# Designing a minibinder against ribosomal protein uL22

How does a small helical protein grip a surface rich in positive charge? This site on bacterial large ribosomal subunit protein uL22 is crowded with arginines and lysines, interspersed with a few hydrophobic side chains. A binder must accommodate those charges while competing with water for every polar contact.

Target sequence: MEARASARHVRVPPRKARLVADLVRGKTVEDAVDILKFTPKVAAVYIGKVVVAAMHNLAEELDHPIEPNEIGIKKIFIDEGRTMYRIHPRAQGRAYRIRKRSSHITVVVEDMAKEEKKKK

Starting 79-residue minibinder: SEEEEKEEEKELFEAEEIVLEYVKRGLIDEAKEVVKNFLKKYGPDGAQEILEYAYSNVEDEEKFIELFAPVFDMVEEQQ

Backbone model:
Amino acid sequence: MEARASARHVRVPPRKARLVADLVRGKTVEDAVDILKFTPKVAAVYIGKVVVAAMHNLAEELDHPIEPNEIGIKKIFIDEGRTMYRIHPRAQGRAYRIRKRSSHITVVVEDMAKEEKKKK
Amino acid sequence: SEEEEKEEEKELFEAEEIVLEYVKRGLIDEAKEVVKNFLKKYGPDGAQEILEYAYSNVEDEEKFIELFAPVFDMVEEQQ
Repeated sequence: MEARASARHVRVPPRKARLVADLVRGKTVEDAVDILKFTPKVAAVYIGKVVVAAMHNLAEELDHPIEPNEIGIKKIFIDEGRTMYRIHPRAQGRAYRIRKRSSHITVVVEDMAKEEKKKK
Repeated sequence: SEEEEKEEEKELFEAEEIVLEYVKRGLIDEAKEVVKNFLKKYGPDGAQEILEYAYSNVEDEEKFIELFAPVFDMVEEQQ
């Protein structure tokens, strides 16, 4: 059983998001949350939210309770979003264009229960 | 190579934090040098990201732009 969650148009450059995503790829949700908690990067906050959302989606699909250490991150990937621009004015009619890059974060989680429990 | 791209990304992360810290401490010339060195080594996209990170995290955006205008111009011309 697997579930996914996504966050679109996250204001984080894809390159930075991918570095953080690499830290948690293949981890349990419990380990990933711990890793992200101690990663002082903005991308870690957003990836953590998507991981938790994916976990909740999986829990809703299951007919039994599940713990974060029983859920694995099957896939995590970052797609490039639209680049937006903020104009910062200067004297004499000049302006700088400040790029605001964005990302689409997708997390797929799966039930990693290694011991099959007897059905009710 | 993929190893060189990962090295660049690690250095980018470091440079962003160093530049922001230097700006907050008033070490403006040192901050500019970090951006210029990154620009020279890896090109304008990363250097632009360093500047944009600092811009987004300083308290006085107007002052930052005024101080760093020559570096913004330098990066823009290589694009």

All structures, and all verdicts on whether binding strengthens, weakens or holds, come from computation rather than experiment.

Binder helix 1 faces target Arg15, Lys16, Leu19 and Lys41, while helices 3 and 4 meet the target's strands around Tyr96, Ile98 and Arg99. Each trial modifies the current lead, initially the starting design. Substitutions are always in the binder.

## Glutamate 8 to phenylalanine, glutamate 17 to leucine

Problem: In helix 1, Glu8 grazes target Arg15 and Glu17 forms a salt bridge with target Lys41. What happens when both become hydrophobic?

Solution: Predicted affinity falls, and the pair is dropped. The variant's placement is uncertain, but losing two acids beside basic residues plausibly weakens attraction.

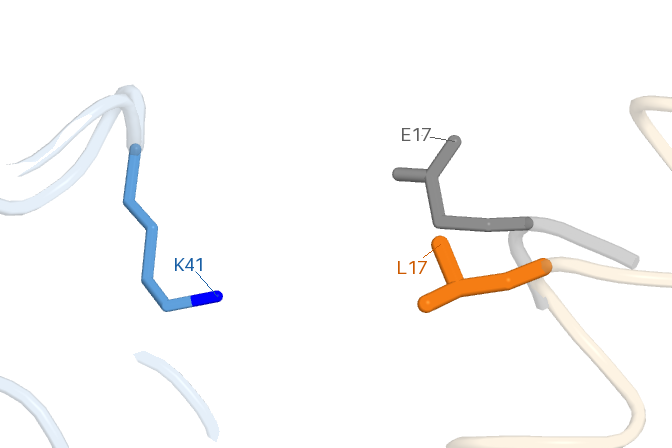
Glutamate 17 to leucine beside target Lys41, with the old side chain gray, the new one orange and target residues blue. Here and below, any dashes link polar atoms that lie close in one sampled model; the text follows the consensus of the predictions, so the two can differ.

## Glutamate 16 to phenylalanine, glutamate 61 to alanine

Problem: Glu16 in helix 1 pairs with target Lys16, and Glu61 in helix 4 with target Arg86. How does a design with phenylalanine and alanine there fare?

Solution: The change is predicted to be harmful and is discarded. No dependable arrangement emerges, though neither replacement can form a salt bridge, which may explain the result.

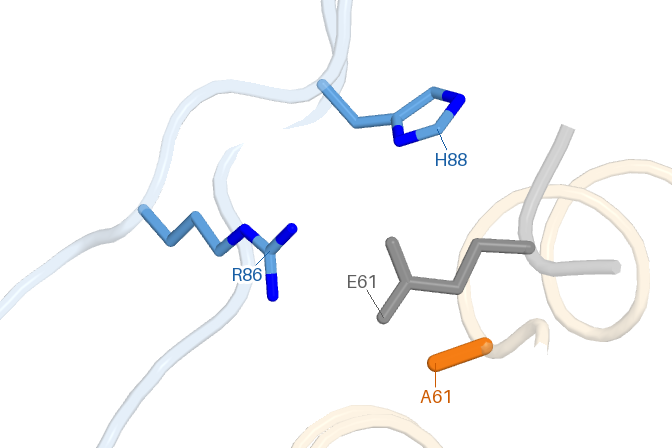
Glutamate 61 to alanine, overlaid on the earlier pose, with target Arg86 and His88.

## Glutamine 48 to tryptophan, glutamate 62 to arginine

Problem: Gln48 in helix 3 rests against target Arg99, while Glu62 in helix 4 brushes target His88. What do an indole and a reversed charge do?

Solution: They are predicted to be tolerated, without improvement, so the current lead stands. The modelled complex is too uncertain to explain why.

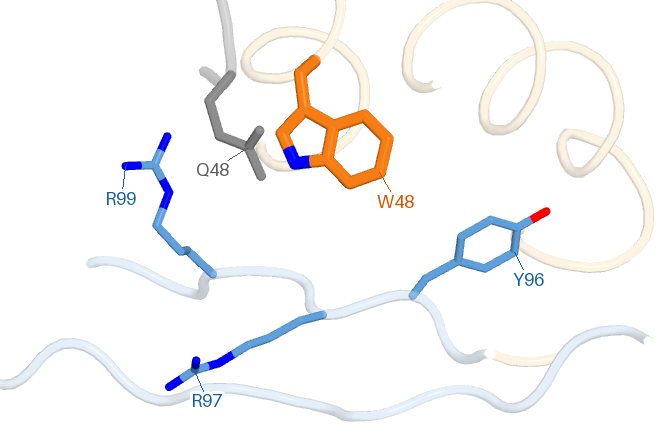
Glutamine 48 to tryptophan with target Tyr96, Arg97 and Arg99.

## Glutamate 62 to arginine, glutamate 76 to tryptophan

Problem: In helix 4, Glu62 skims target His88 and Glu76 skims target Tyr96. What if Arg62 is combined with Trp76?

Solution: The result is a predicted gain, and both substitutions enter the current lead. Trp76 lies against Tyr96, while Arg62 finds no lasting partner. Elsewhere, binder Glu17 adds a salt bridge to target Lys16, though binder Gln48, Glu49 and Ser56 lose interactions. Aromatic packing is a plausible cause, but neither substitution is tested alone.

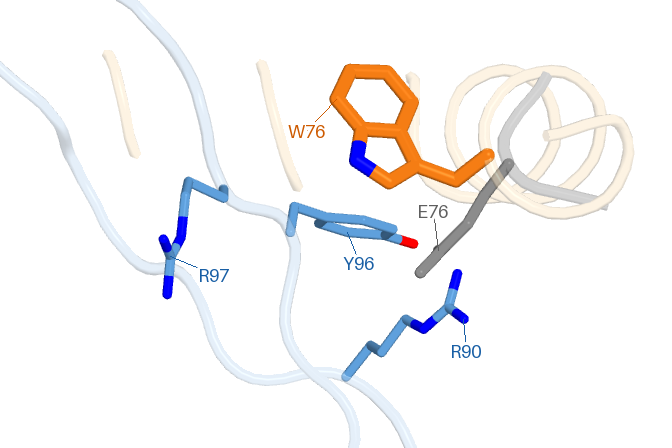
Glutamate 76 to tryptophan, with the old binder overlaid on the new pose, near target Arg90, Tyr96 and Arg97.

## Valine 58 to tyrosine, aspartate 73 to glutamate

Problem: Val58, in a loop, has no regular target partner. Asp73 in helix 4 pairs with target Arg90 and hydrogen-bonds to target Tyr96. What follows from enlarging both?

Solution: A large predicted loss rules the pair out, and the binder cannot be placed reliably. Glutamate keeps the charge, but its extra methylene may misalign those bonds; tyrosine could instead disturb the loop.

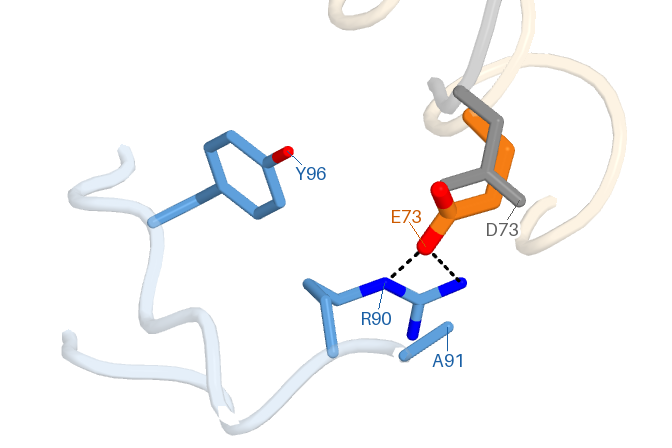
Aspartate 73 to glutamate with target Arg90, Ala91 and Tyr96.

## Serine 56 to tyrosine, asparagine 57 to proline

Problem: At the end of helix 3, Ser56 touches target Lys100 and Asn57 hydrogen-bonds to the backbone of target Arg11. How do two rings fare here?

Solution: They are expected to reduce affinity and are not kept. The binding geometry is unresolved, but proline cannot donate a hydrogen bond and may distort the helix, while tyrosine could crowd the site.

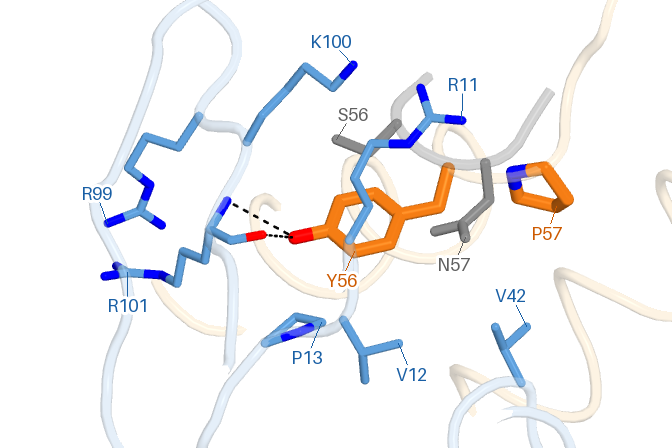
Serine 56 to tyrosine and asparagine 57 to proline, near target Arg11, Pro13, Arg99 and Lys100.

## Glutamate 9 to valine

Problem: Glu9 in helix 1 forms a salt bridge with target Arg15. What does a small hydrophobic side chain do in its place?

Solution: Predicted affinity rises, and Val9 joins the current lead. It nestles against target Arg15, Lys16 and Leu19. Binder Glu8 takes over the bridge to Arg15, and binder Lys6 reaches target Leu19 and Asp22, although binder Glu17 loses contacts. Valine probably suits the patch formed by leucine and the hydrocarbon stems of the basic residues.

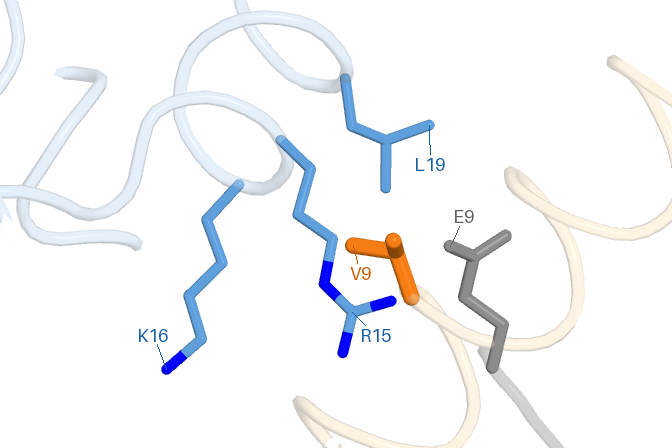
Glutamate 9 to valine with target Arg15, Lys16 and Leu19.

## Glutamate 52 to leucine, arginine 62 to histidine

Problem: Glu52 in helix 3 lies against target Ile98 and Arg99, engaging both the charge and the backbone of Arg99. Arg62 hardly reaches target His88. What do leucine and histidine bring?

Solution: The pair is predicted to be severely damaging and is rejected. Leu52 retains only Ile98, and His62 has no stable partner. Binder Asp45 also loses its backbone bond to Arg99, and binder Tyr55 leaves target Arg86. Weakened anchoring at Arg99 is the likeliest explanation.

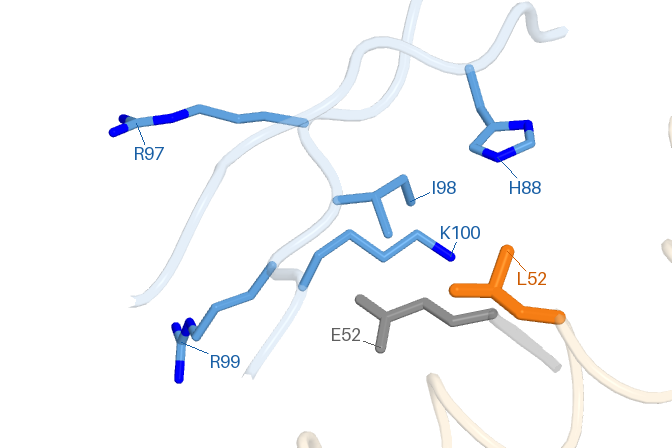
Glutamate 52 to leucine with target His88, Ile98, Arg99 and Lys100.

## Leucine 12 to glutamine

Problem: Leu12 in helix 1 leans on target Lys16. How does a polar amide compare?

Solution: It is predicted to be harmful, so leucine stays. Gln12 only grazes target Arg15, binder Val9 leaves Lys16, and binder Lys6 loses its bridge to target Asp22. Leucine may help seat the whole helix.

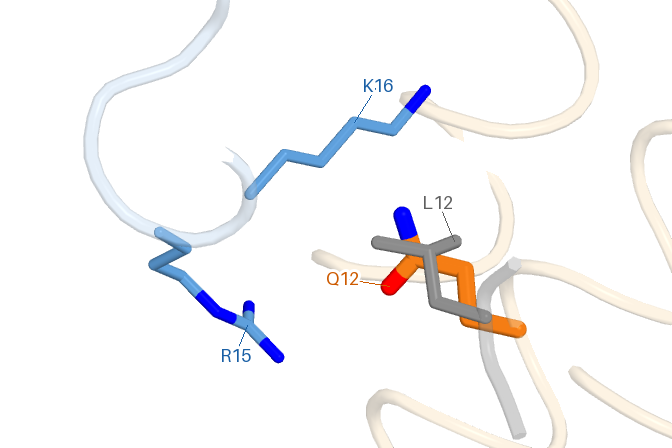
Leucine 12 to glutamine with target Arg15 and Lys16.

## Glutamate 49 to asparagine

Problem: In the current lead, Glu49 of helix 3 forms a salt bridge with target Arg15. What if it becomes shorter and neutral?

Solution: Predicted affinity falls sharply, and Glu49 is retained. No trustworthy structure results, but this single substitution suggests that charge, reach or both matter here.

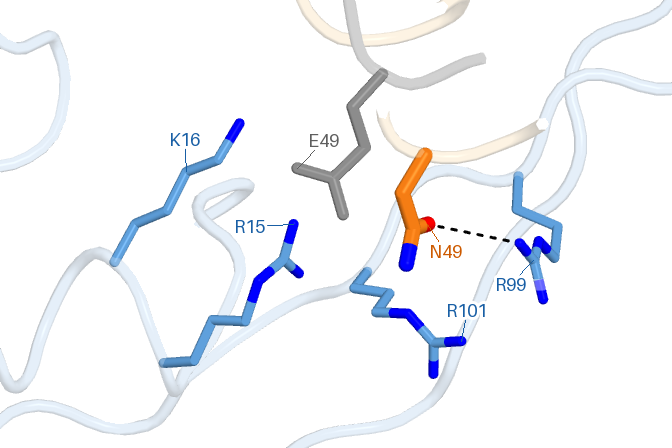
Glutamate 49 to asparagine with target Arg15, Lys16, Arg99 and Arg101.

## Phenylalanine 13 to lysine, phenylalanine 72 to isoleucine

Problem: Phe13 in helix 1 contacts target Lys16, Leu19 and Lys41. Phe72 in helix 4 covers target Tyr96 and Ile98. What is the effect of replacing both rings?

Solution: The pair is expected to reduce affinity greatly and is set aside. With the docking uncertain, the causes are conjectural: Lys13 could repel the target's lysines, and Ile72 may cover less hydrophobic surface.

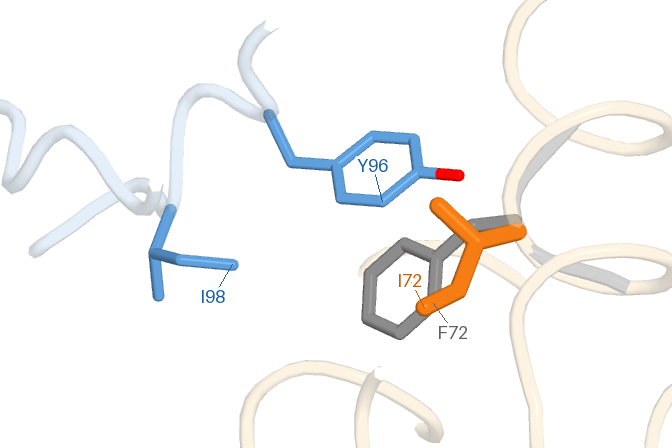
Phenylalanine 72 to isoleucine, overlaid on the earlier pose, with target Tyr96 and Ile98.

## Phenylalanine 13 to glutamate, tyrosine 55 to leucine

Problem: Phe13 sits against target Lys16, Leu19 and Lys41. Tyr55 in helix 3 touches target Arg86, His88 and Ile98, hydrogen-bonding to the first two. How do an acid and a leucine compare?

Solution: They bring a large predicted gain, and both are carried forward. Glu13 lies along both lysines and forms a salt bridge with Lys41. Leu55 keeps only Ile98, which binder Trp76 now reaches as binder Phe72 leaves it. Complementary charge at position 13 would fit both this result and the lysine trial, but Leu55 may share the credit.

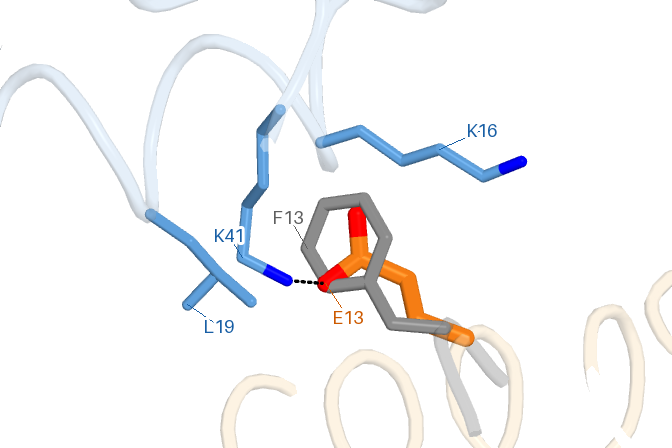
Phenylalanine 13 to glutamate with target Lys16, Leu19 and Lys41.

## Glutamate 5 to aspartate, aspartate 73 to tyrosine

Problem: Glu5 in helix 1 just reaches target Arg15, while Asp73 bonds to target Arg90 and Tyr96. What comes of shortening one and making the other aromatic?

Solution: The combination is predicted to be very harmful and is abandoned. Its orientation on the target is unclear. Both replacements of Asp73 accompany large predicted losses, hinting that a short acid fits best, though each comes with another substitution.

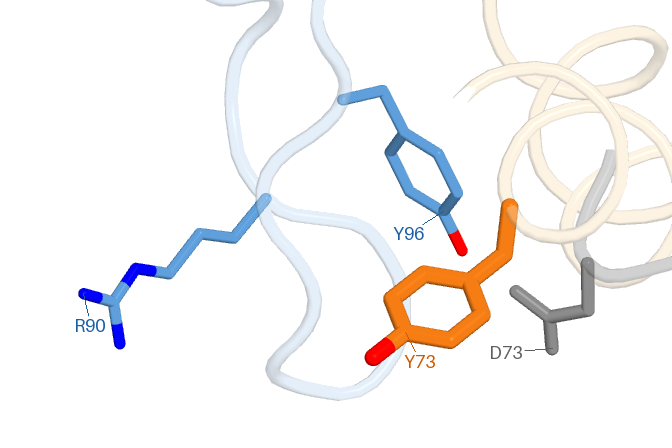
Aspartate 73 to tyrosine with target Arg90 and Tyr96.

## Tyrosine 53 to glutamine, serine 56 to aspartate

Problem: In helix 3, Tyr53 makes no consistent target contact and Ser56 hydrogen-bonds to target Lys100. What do an amide and another acid do?

Solution: They are predicted to be harmless but no better, leaving the current lead unchanged. Asp56 forms salt bridges with target Arg86 and Lys100, and Gln53 brushes target Lys16. These contacts do not explain the flat result; the cost of displacing water may offset them.

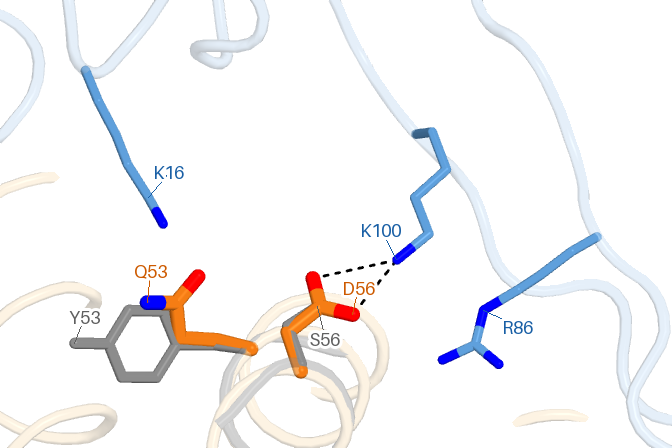
Serine 56 to aspartate and tyrosine 53 to glutamine, with target Lys16, Arg86 and Lys100.

## Aspartate 45 to tyrosine

Problem: Asp45 in helix 3 pairs with target Arg99 and Arg101 and makes a backbone hydrogen bond with Arg99. How does tyrosine fare among these arginines?

Solution: Predicted affinity falls steeply, so aspartate remains. Tyr45 keeps the backbone bond, touches target Arg15, Arg99 and Arg101, and hydrogen-bonds to Arg101. Binder Glu49 switches from target Lys16 to Arg101, and binder Trp76 leaves target Ile98. The added packing apparently cannot replace the lost salt bridges.

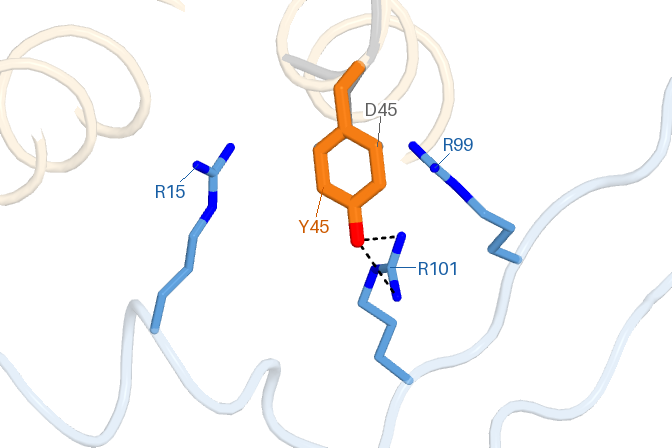
Aspartate 45 to tyrosine with target Arg15, Arg99 and Arg101.

## Valine 9 to alanine, tyrosine 53 to proline

Problem: Val9 contacts target Arg15, Lys16 and Leu19, whereas Tyr53 has no persistent target partner. What happens with alanine and proline?

Solution: The outcome is a large predicted loss, and neither is adopted. The complex is poorly defined. Alanine may underfill the patch, and proline may kink helix 3, which supplies several salt bridges.

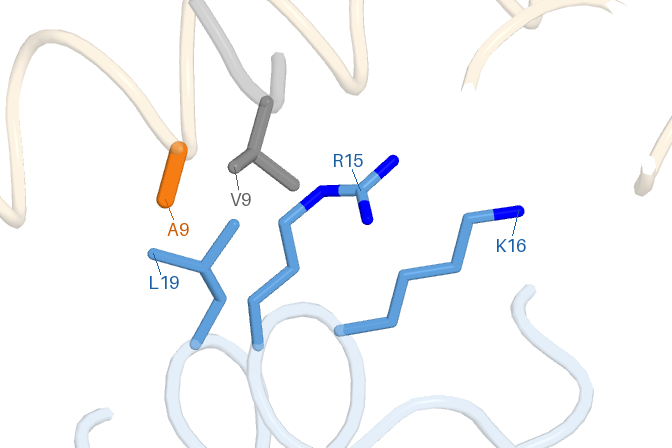
Valine 9 to alanine with target Arg15, Lys16 and Leu19.

## The resulting design

The best design carries glutamate 9 to valine, phenylalanine 13 to glutamate, tyrosine 55 to leucine, glutamate 62 to arginine and glutamate 76 to tryptophan. Its predicted affinity is far above that of the start, and its interface is modelled with confidence.

Final sequence: SEEEEKEEVKELEEAEEIVLEYVKRGLIDEAKEVVKNFLKKYGPDGAQEILEYALSNVEDERKFIELFAPVFDMVWEQQ

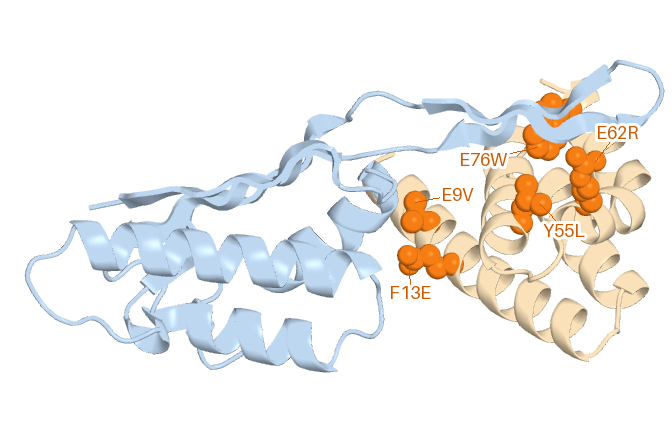
The whole final complex, with the target pale blue, the binder pale orange and side chains differing from the start as orange spheres.

## What this target wants

The predictions favor acids placed precisely against the target's basic residues. Binder Asp45 and Glu52 hold target Arg99, Glu49 meets target Arg15 and Lys16, Glu13 pairs with target Lys41, and Asp73 bridges to target Arg90. Binder Glu8 and Glu16 add further salt bridges. The clearest evidence concerns positions 45 and 49, each tested alone.

They also favor hydrophobic side chains at selected spots: valine at binder position 9 against target Leu19, leucine at 12 nearby, and binder Leu55, Ile65, Phe72 and Trp76 over the patch formed by target Tyr96 and Ile98.

The predictions discourage neutralizing the helix 3 acids and making position 12 polar. On the weaker evidence of paired substitutions, they also discourage lysine at 13, larger residues at 73 and proline in helix 3. Extra salt bridges or broader contact do not by themselves guarantee a predicted gain.